Target, the DUF2513 domain-containing protein from Parolsenella catena: MKRDLDLVRMILLEAEEADGRLDLSRFVDASHSLDLLGFHAAMMADAGLVDAEVGHAMGGRCSSVTVNRLTWAGEDYLDAIRSDTVWQRVKAAMRDTVGDTALSVVKEAGLALSLSLIKAKLGV

Starting binder, a nanobody: QVQLVESGGGLVQAGGSLRLSCAASGSISSAYRVGWYRQAPGKQRELVAAIYSPGFITYADSVKGRFTLSRDNAKNTVYLQMNSLKPEDTAVYYCNVRRDENYWGQGTQVTVSS

Co-folded model of the target and the binder:
């Protein structure tokens, strides 16, 4: 399974907004399996973005996925790409430059664009 | 600021249908989330259906197969088609648009009689 940065951002936004733990099974649909959601939650936990619990059935299929909370690093990452305007511009820049990009590069691009937008708002 | 105005609520018999509309004063095409929540008396507000960027759609288990969420970006309008309504669907339905901030409508009452 390939990392989907839109899905990562969605999980962060939904988990931050949730009152308590977020059960990712509610996001299962024809295009997004529980295995896909579990894969992302596990990678996000490995990257230090979230505290998550991923359960597996016998045979290795994902049986449950819960995001308990965002970590400090998860909030920092989300802050860099929280704005829909910033996120769309980051994605456009990534398509024009490279296919897949490390989270650290995505974060830096988001921060740079956010600063540019703040400067424009302030007239500098 | 995005202003949201819901319409289409009302009283309907079980098994009937309603179509809710939510007109937004600004563009919804770039919103992270557009959809509908509902709140029954004495209960917490719950997600009914939402479209997430880039077109990822969710439905509450209790409405899957009965409700259909759609949007018309040219009209900045979000729709909820509600079929096979049950008394359990009785609630105030709120339109939601999430961009940089969360925007909520005032709500429209849906009452399903047995």
């Amino acid at each position: 399974m390939k990392r989907d940065l839109d899905l990562v951002r969605m999980i962060l936004l939904e988990a931050e907004e949730a009152d308590g733990r977020l059960d990712l099974s509610r996001f299962v649909d024809a295009s997004h399996s529980l295995d896909l959601l579990g894969f992302h939650a596990a990678m996000m936990a490995d990257a230090g973005l979230v505290d998550a619990e991923v359960g597996h059935a016998m045979g290795g299929r994902c049986s449950s996925v819960t995001v308990n909370r965002l970590t400090w690093a998860g909030e920092d990452y989300l802050d860099a790409i929280r704005s829909d305007t910033v996120w769309q511009r980051v994605k456009a820049a990534m398509r024009d430059t490279v296919g897949d990009t490390a989270l650290s590069v995505v974060k830096e691009a988001g921060l740079a664009l956010s600063l540019s937008l703040i400067k424009a708002k302030l007239g500098v | 600021q995005v202003q949201l105005v819901e319409s289409g609520g009302g009283l309907v018999q079980a098994g009937g249908s309603l179509r809710l509309s939510c007109a937004a004063s600004g563009s919804i095409s770039s919103a992270y989330r557009v959809g509908w929540y509902r709140q029954a008396p004495g209960k917490q507000r719950e997600l009914v259906a939402a479209i997430y960027s880039p077109g990822f759609i969710t439905y509450a288990d209790s409405v899957k197969g009965r409700f259909t969420l759609s949007r018309d970006n040219a009209k900045n309008t979000v729709y909820l088609q509600m079929n096979s309504l049950k008394p359990e669907d009785t609630a105030v339905y709120y339109c939601n648009v999430r961009r940089d901030e969360n925007y909520w409508g005032q709500g429209t009452q849906v009452t399903v009689s047995s």

The site is mostly helical. It includes the target's hydrophobic Leu7, Met10, Leu13 and Phe27, acidic Glu14, Glu17 and Asp84, and loop residues Asp29, His32 and Ser83. Nanobody positions are numbered sequentially, and its binding loops are CDR1, CDR2 and CDR3. Every structure and binding effect here is a computational prediction, not a measurement.

Each design makes substitutions in the parent, the best nanobody so far, which stays unless a replacement is named.

Problem: Phe56→Asn/Asp100→Leu alters CDR2 and CDR3. Phe56 rests against the target's Met10, Phe27, Asp29 and His32, while Asp100 hydrogen-bonds to Ser83 and the Asp84 backbone. Where does this design land relative to the parent?

Solution: Far below it in predicted binding, with no reliable pose. Losing either hydrophobic packing or hydrogen bonds could be responsible.

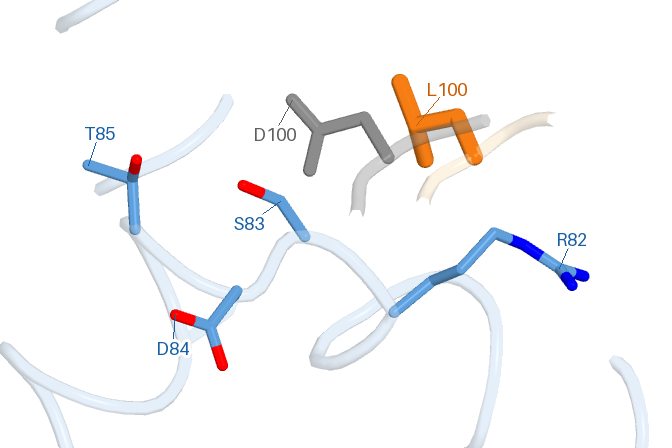
Asp100→Leu near the target's Ser83 and Asp84, with the old side chain gray, the new one orange and target residues blue. Dashes in these pictures mark polar contacts in a single prediction; the description keeps to bonds found in a majority of the models.

Problem: Arg33, in CDR1, forms salt bridges with the target's Glu14 and Glu17. Would Arg33→Lys make a stronger or weaker candidate?

Solution: Weaker, the prediction suggests, and its placement is uncertain. Lysine keeps the charge, so arginine's reach and broad guanidinium group probably matter for spanning both glutamates.

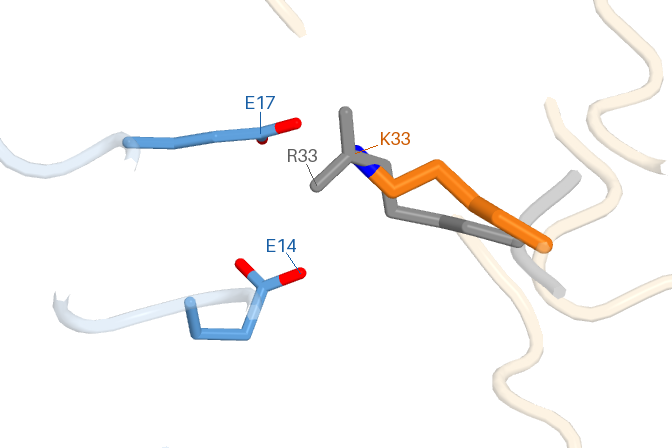
Arg33→Lys beside the target's Glu14 and Glu17.

Problem: Phe56 and Thr58, in CDR2, both touch the target's Phe27. Claim: Phe56→Tyr/Thr58→Leu binds better than the parent. Agree or disagree?

Solution: Disagree; it is predicted to bind far worse, and no dependable pose emerges. Both side chains grow, so crowding is possible, but neither can be singled out.

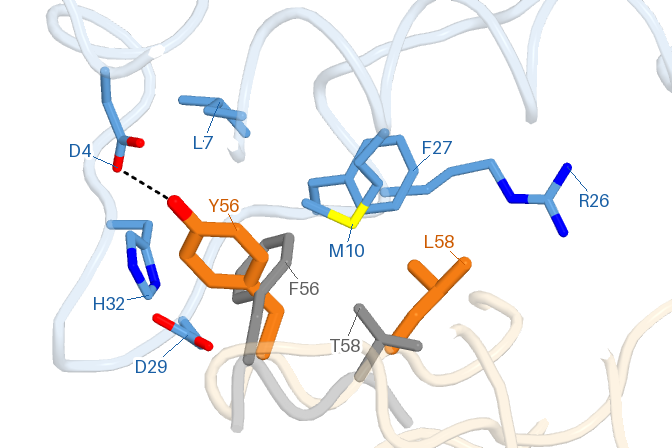
Phe56→Tyr/Thr58→Leu near the target's Met10, Arg26 and Phe27.

Problem: Phe56 covers the target's Met10/Phe27 patch, while CDR3's Arg99 only grazes Asp84. Would Phe56→Leu/Arg99→Ile mature affinity?

Solution: Yes, predicted affinity rises, and this becomes the parent. Leu56 keeps the target's Met10, Phe27 and His32, so the patch apparently needs no aromatic ring. Ile99 finds no stable partner, and the binder's Asp100 loses its bond to Ser83. The contacts do not explain the gain.

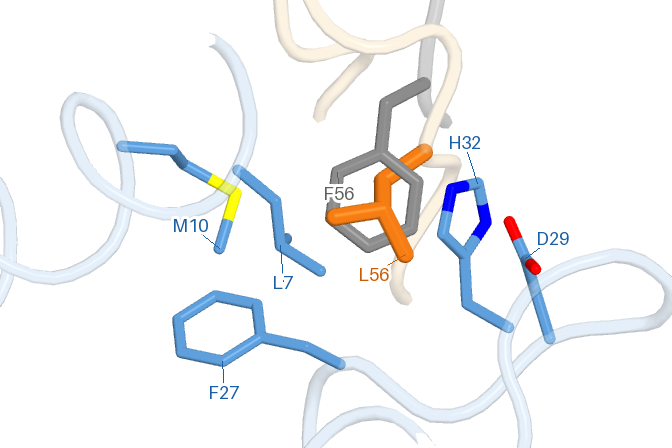
Phe56→Leu among the target's Met10, Phe27 and His32.

Problem: In CDR2, Tyr52 lies against the target's Met10, Glu14 and Phe27, and Pro54 against Asp6 and Met10. Where does Tyr52→Asp/Pro54→Tyr land?

Solution: Far below the parent, by prediction, without a trustworthy pose. Aspartate would bring negative charge near Glu14 and remove a packing ring, while replacing proline may reshape the loop.

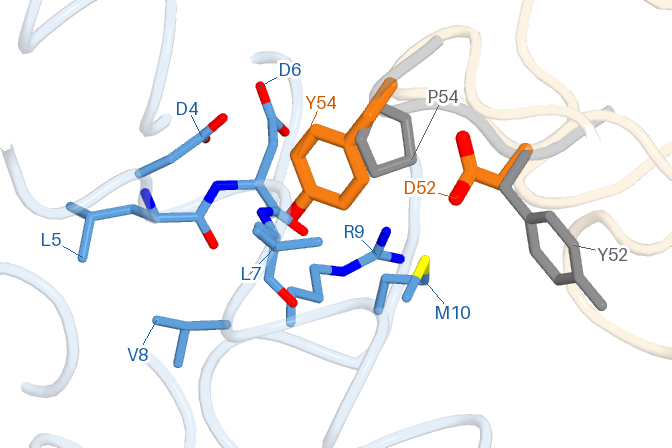
Tyr52→Asp/Pro54→Tyr laid onto the parent's pose, near the target's Asp6, Leu7 and Met10.

Problem: CDR1's Tyr32 contacts the target's Met10 and Leu13 and hydrogen-bonds to Glu14 and the Met10 backbone. Is Tyr32→Ser a stronger or weaker candidate?

Solution: Much stronger in the prediction, and it becomes the parent. Ser32 merely brushes the target's Arg9, Leu13 and Asp84, but other binder residues gain: Arg98 forms a salt bridge with Glu14, Pro54 reaches Leu7, and Ser30 meets Gln88. Despite its own contacts, the ring probably kept its neighbors from seating well.

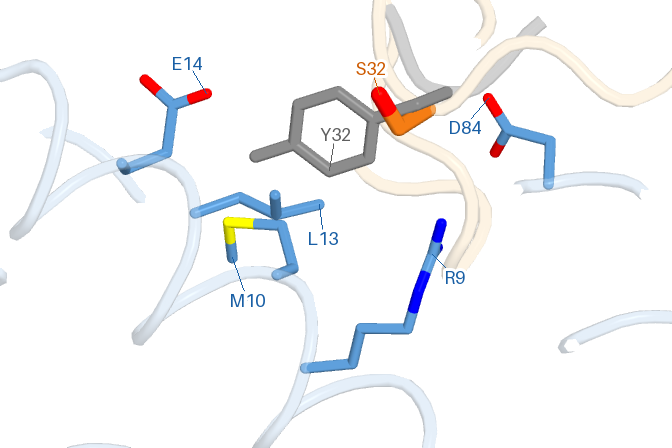
Tyr32→Ser near the target's Met10, Leu13 and Glu14.

Problem: Pro54 sits against the target's Asp6, Leu7 and Met10, and Leu56 against Met10, Phe27 and His32. Claim: Pro54→Tyr/Leu56→Gln binds better. Agree or disagree?

Solution: Disagree; modelled binding is far worse. Tyr54 adds contact with the target's His32, and Gln56 hydrogen-bonds to the Phe27 backbone but leaves Met10. The binder's Thr58 loses its bond to the Arg26 backbone. Added bulk and polarity may both suit this largely nonpolar patch poorly.

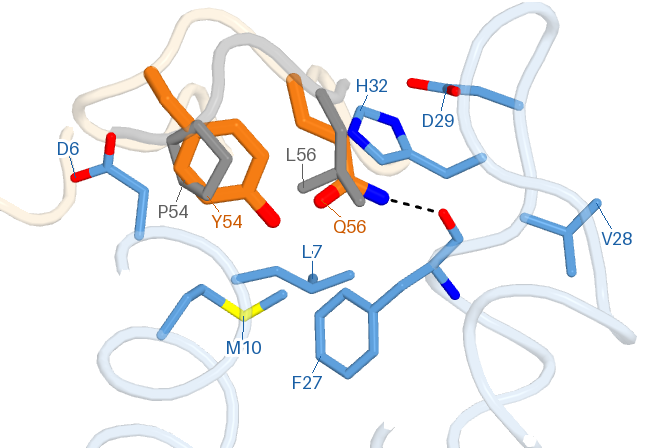
Pro54→Tyr/Leu56→Gln near the target's Met10, Phe27 and His32.

Problem: Pro54 and Leu56 together cover the target's Leu7, Met10 and Phe27. Would Pro54→Ser/Leu56→Pro mature affinity?

Solution: No, it erodes predicted affinity. Ser54 retains only the target's Asp6, and Pro56 only His32. The binder's Tyr52 gains a hydrogen bond to Glu14, which apparently cannot offset the lost hydrophobic packing.

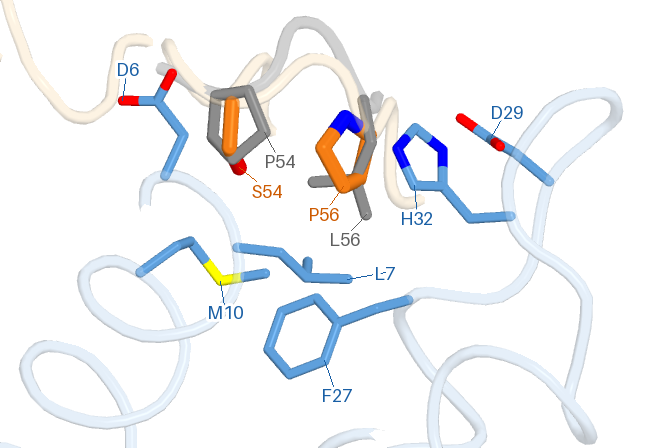
Pro54→Ser/Leu56→Pro near the target's Leu7, Met10 and Phe27.

Problem: Arg33 bridges the target's Glu14 and Glu17, and in this parent Ile99 leans on Asp84. Where does Arg33→Pro/Ile99→Arg land?

Solution: Far below the parent in computed binding. Pro33 scarcely reaches Glu14, Arg99 has no lasting contact, and the nanobody shifts, taking its Tyr52 off the target's Phe27. The missing salt bridges are a likely contributor, though the substitutions are not separated.

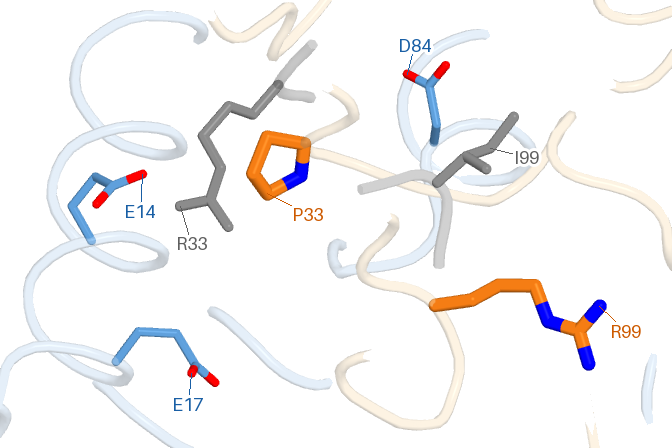
Arg33→Pro/Ile99→Arg near the target's Glu14, Glu17 and Asp84.

Problem: Ser32 only skims the target's Arg9, Leu13 and Asp84. Would Ser32→Phe give a stronger or weaker candidate?

Solution: Much weaker, the model indicates. Phe32 settles against Met10 and Leu13, but the binder's Arg98 loses Glu14, Pro54 loses Leu7 and Ser30 loses Gln88. This reverses the gains seen with serine and suggests that tyrosine's drawback is its ring rather than its hydroxyl.

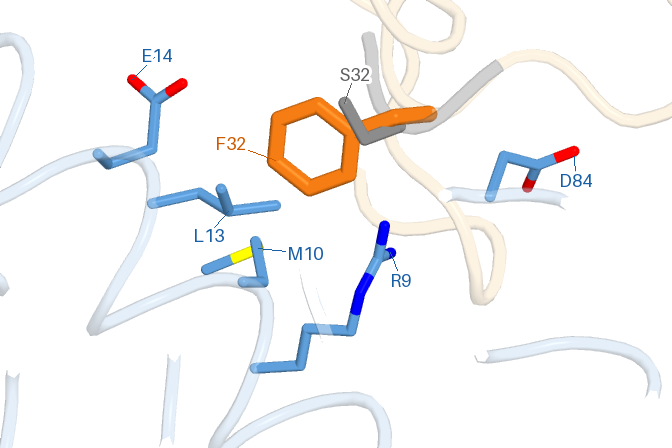
Ser32→Phe near the target's Met10, Leu13 and Glu14.

Problem: In CDR3, Ile99 touches the target's Asp84 and Asn102 hydrogen-bonds to Glu17. Claim: Ile99→Phe/Asn102→His binds better. Agree or disagree?

Solution: Disagree; it is expected to bind far worse. Both replacements keep their partners, but the binder's Thr58 and Asp100 lose hydrogen bonds to the target's backbone at Arg26 and Asp84, respectively. The larger side chains may disturb the fit, though the contacts explain so large a drop poorly.

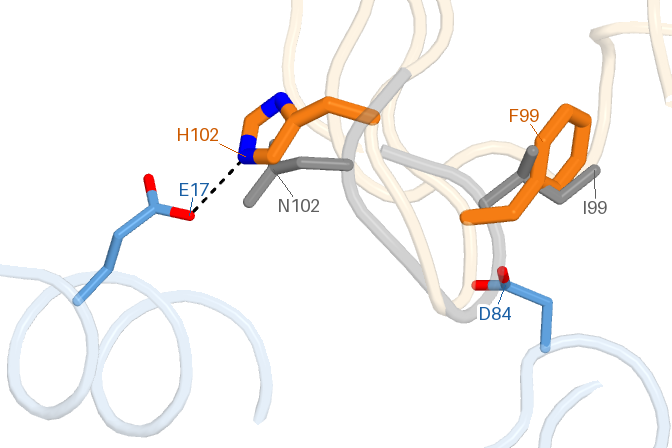
Ile99→Phe/Asn102→His beside the target's Glu17 and Asp84.

Problem: Arg33 and CDR3's Arg98 each pair with the target's Glu14 and Glu17, and Arg98 also rests on Leu13. Would Arg33→His/Arg98→Lys mature affinity?

Solution: No, predicted affinity falls sharply. His33 hardly touches the target, while Lys98 keeps Glu17 but sits near the target's like-charged Arg82. Neither pairs with Glu14, and the pose shifts, suggesting that the arginines help anchor the nanobody.

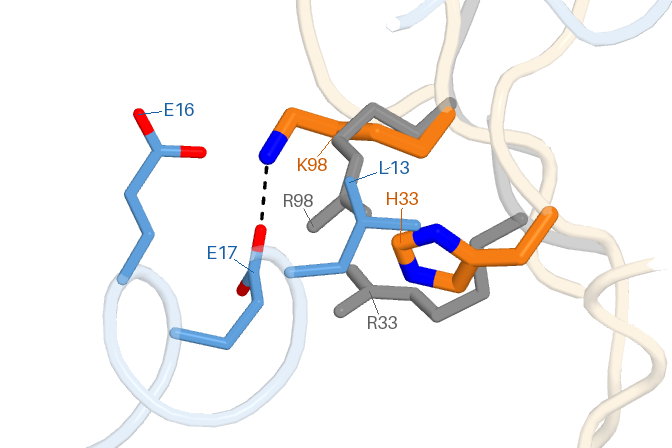
Arg33→His/Arg98→Lys near the target's Leu13 and Glu17, with the parent laid onto the new pose.

Problem: Ala31, in CDR1, makes only glancing contact with the target's Asp84. Where does Ala31→Gly land?

Solution: Far below the parent, as predicted binding goes. Gly31 still touches the target only lightly, yet the binder's Ser30 loses Gln88, and Ile57 and Thr58 lose hydrogen bonds to Asp29 and Arg26. Local contacts offer little explanation; glycine's flexibility may unsettle the loop.

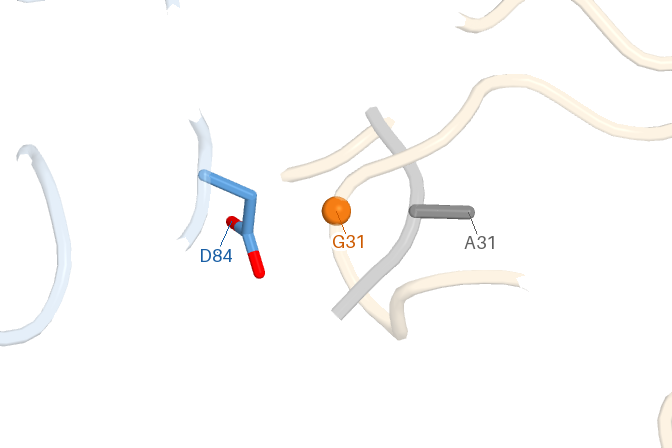
Ala31→Gly beside the target's Asp84.

Problem: In CDR1, Ser30 rests on the target's Gln88 and Ser32 lies lightly by Leu13. Is Ser30→Asp/Ser32→Tyr a stronger or weaker candidate?

Solution: Far weaker, by prediction. Tyr32 regains its hydrogen bonds to the target's Met10 and Glu14, while the binder's Arg98 again loses Glu14. Asp30 sits near the target's Asp84 and may add repulsion to the ring's known drawback in these models.

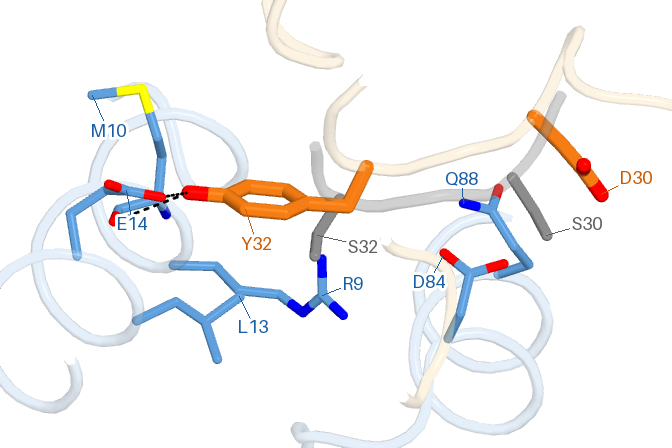
Ser30→Asp/Ser32→Tyr near the target's Glu14, Asp84 and Gln88.

Problem: Arg98 lies across the target's Leu13 and pairs with Glu14 and Glu17. Claim: Arg98→Lys alone binds better than the parent. Agree or disagree?

Solution: Disagree; computed binding is worse. Lys98 keeps only the Glu17 salt bridge, and the neighboring Ile99 and Asp100 lose contacts with the target's Asp84. As at position 33, charge alone seems insufficient without arginine's shape.

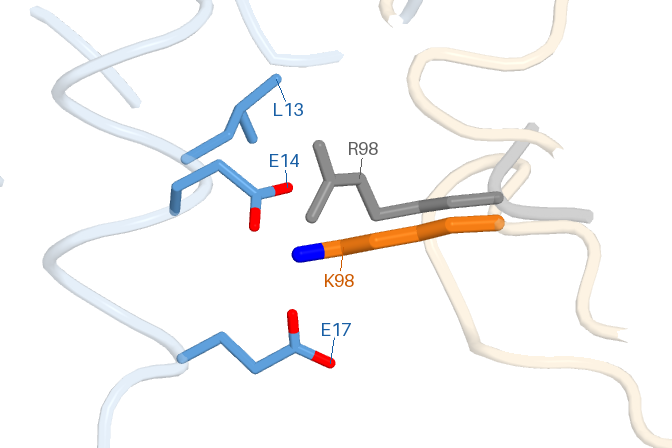
Arg98→Lys beside the target's Leu13, Glu14 and Glu17.

Problem: Ala31 grazes the target's Asp84, and Tyr52 spans Met10, Glu14 and Phe27. Would Ala31→Ile/Tyr52→Arg mature affinity?

Solution: No, modelled affinity drops steeply, and the pose is unresolved. Arginine may replace the ring's packing poorly despite the nearby glutamate, or isoleucine may crowd CDR1.

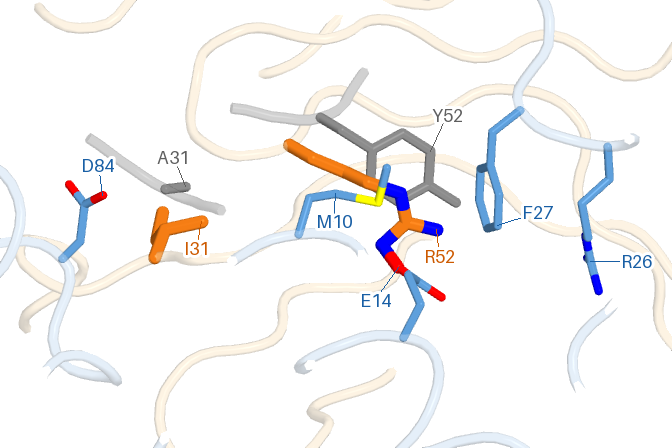
Ala31→Ile/Tyr52→Arg near the target's Met10, Phe27 and Asp84.

Problem: Ser32 makes faint contact with the target's Arg9, Leu13 and Asp84. Where does Ser32→Glu land?

Solution: Below the parent in predicted binding. Glu32 meets Leu13 and forms a salt bridge with the target's Arg82, but the nanobody moves, its Tyr52 leaving Phe27 and its Pro54 leaving Asp6. Like the rings, this longer side chain seems to gain contacts at its neighbors' expense.

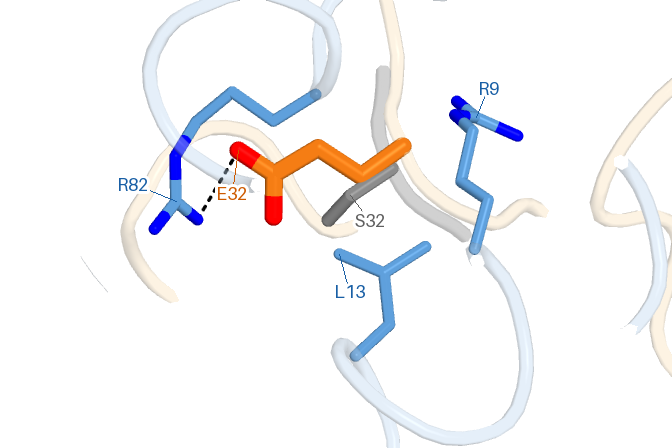
Ser32→Glu near the target's Leu13 and Arg82, with the parent laid onto the new pose.

Problem: Leu56 contacts the target's Met10, Phe27 and His32, while CDR3's Glu101 has no consistent partner. Is Leu56→Ile/Glu101→Gly a stronger or weaker candidate?

Solution: Stronger, the prediction says, and it becomes the parent. Ile56 keeps Phe27 and His32 but drops Met10, and Gly101 makes no stable contact. The contacts leave the gain unexplained. Branching at 56 might help, as might removing a negative charge near an acidic target surface.

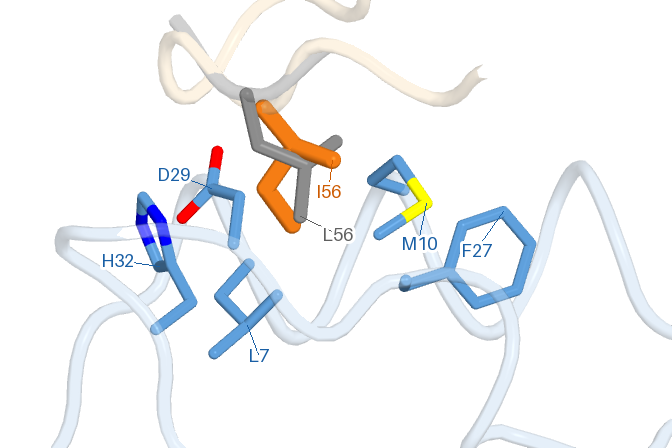
Leu56→Ile near the target's Met10, Phe27 and His32.

Problem: Ser32 brushes the target's Leu13, and Ile56 sits on Phe27 and His32. Claim: Ser32→Tyr/Ile56→Phe binds better. Agree or disagree?

Solution: Disagree; it is predicted to bind far worse. Tyr32 again engages the target's Met10, Leu13 and Glu14, and Phe56 trades Phe27 for Met10. The binder's Pro54 loses Leu7 and Met10. The earlier designs implicate the ring at 32, leaving the share of Phe56 unknown.

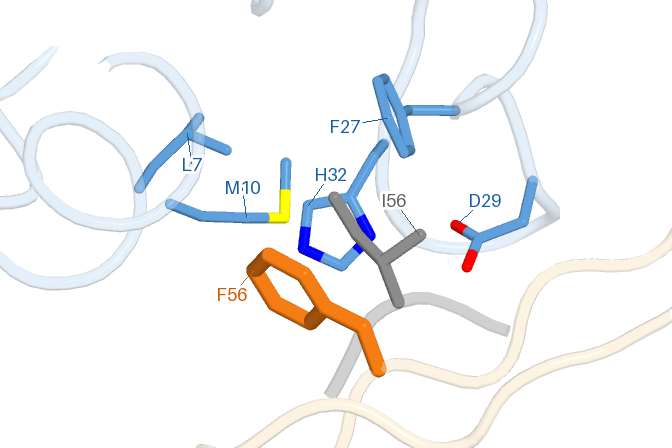
Ile56→Phe near the target's Met10, Phe27 and His32.

The best design overall carries Tyr32→Ser/Phe56→Ile/Arg99→Ile/Glu101→Gly. It is predicted to bind far better than the starting nanobody, and its interface is modelled with confidence.

Its sequence: QVQLVESGGGLVQAGGSLRLSCAASGSISSASRVGWYRQAPGKQRELVAAIYSPGIITYADSVKGRFTLSRDNAKNTVYLQMNSLKPEDTAVYYCNVRIDGNYWGQGTQVTVSS

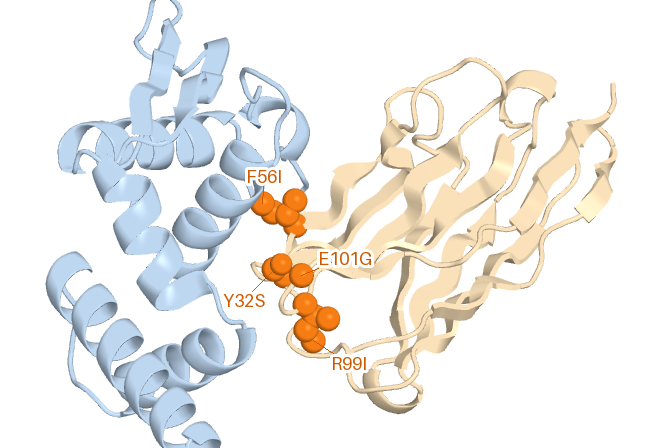
The final complex, with the target pale blue, the nanobody pale orange and side chains that differ from the start shown as orange spheres.

The predictions favor arginines at binder positions 33 and 98 to engage the target's Glu14 and Glu17, with Asn102 also bonding to Glu17. Over the target's Leu7, Met10 and Phe27, they favor Tyr52, Pro54 and an aliphatic residue at 56, although these positions only ever change in paired substitutions. Hydrogen bonds from the binder's Ile57, Thr58 and Asp100 hold the edges at Asp29, Arg26 and Asp84, while its Ser30 and Ile99 rest on Gln88 and Asp84.

The clearest preference is a small side chain at binder position 32, where serine appears to let the surrounding residues fit. The predictions argue against rings or glutamate there, glycine at 31, and lysine in place of either anchoring arginine.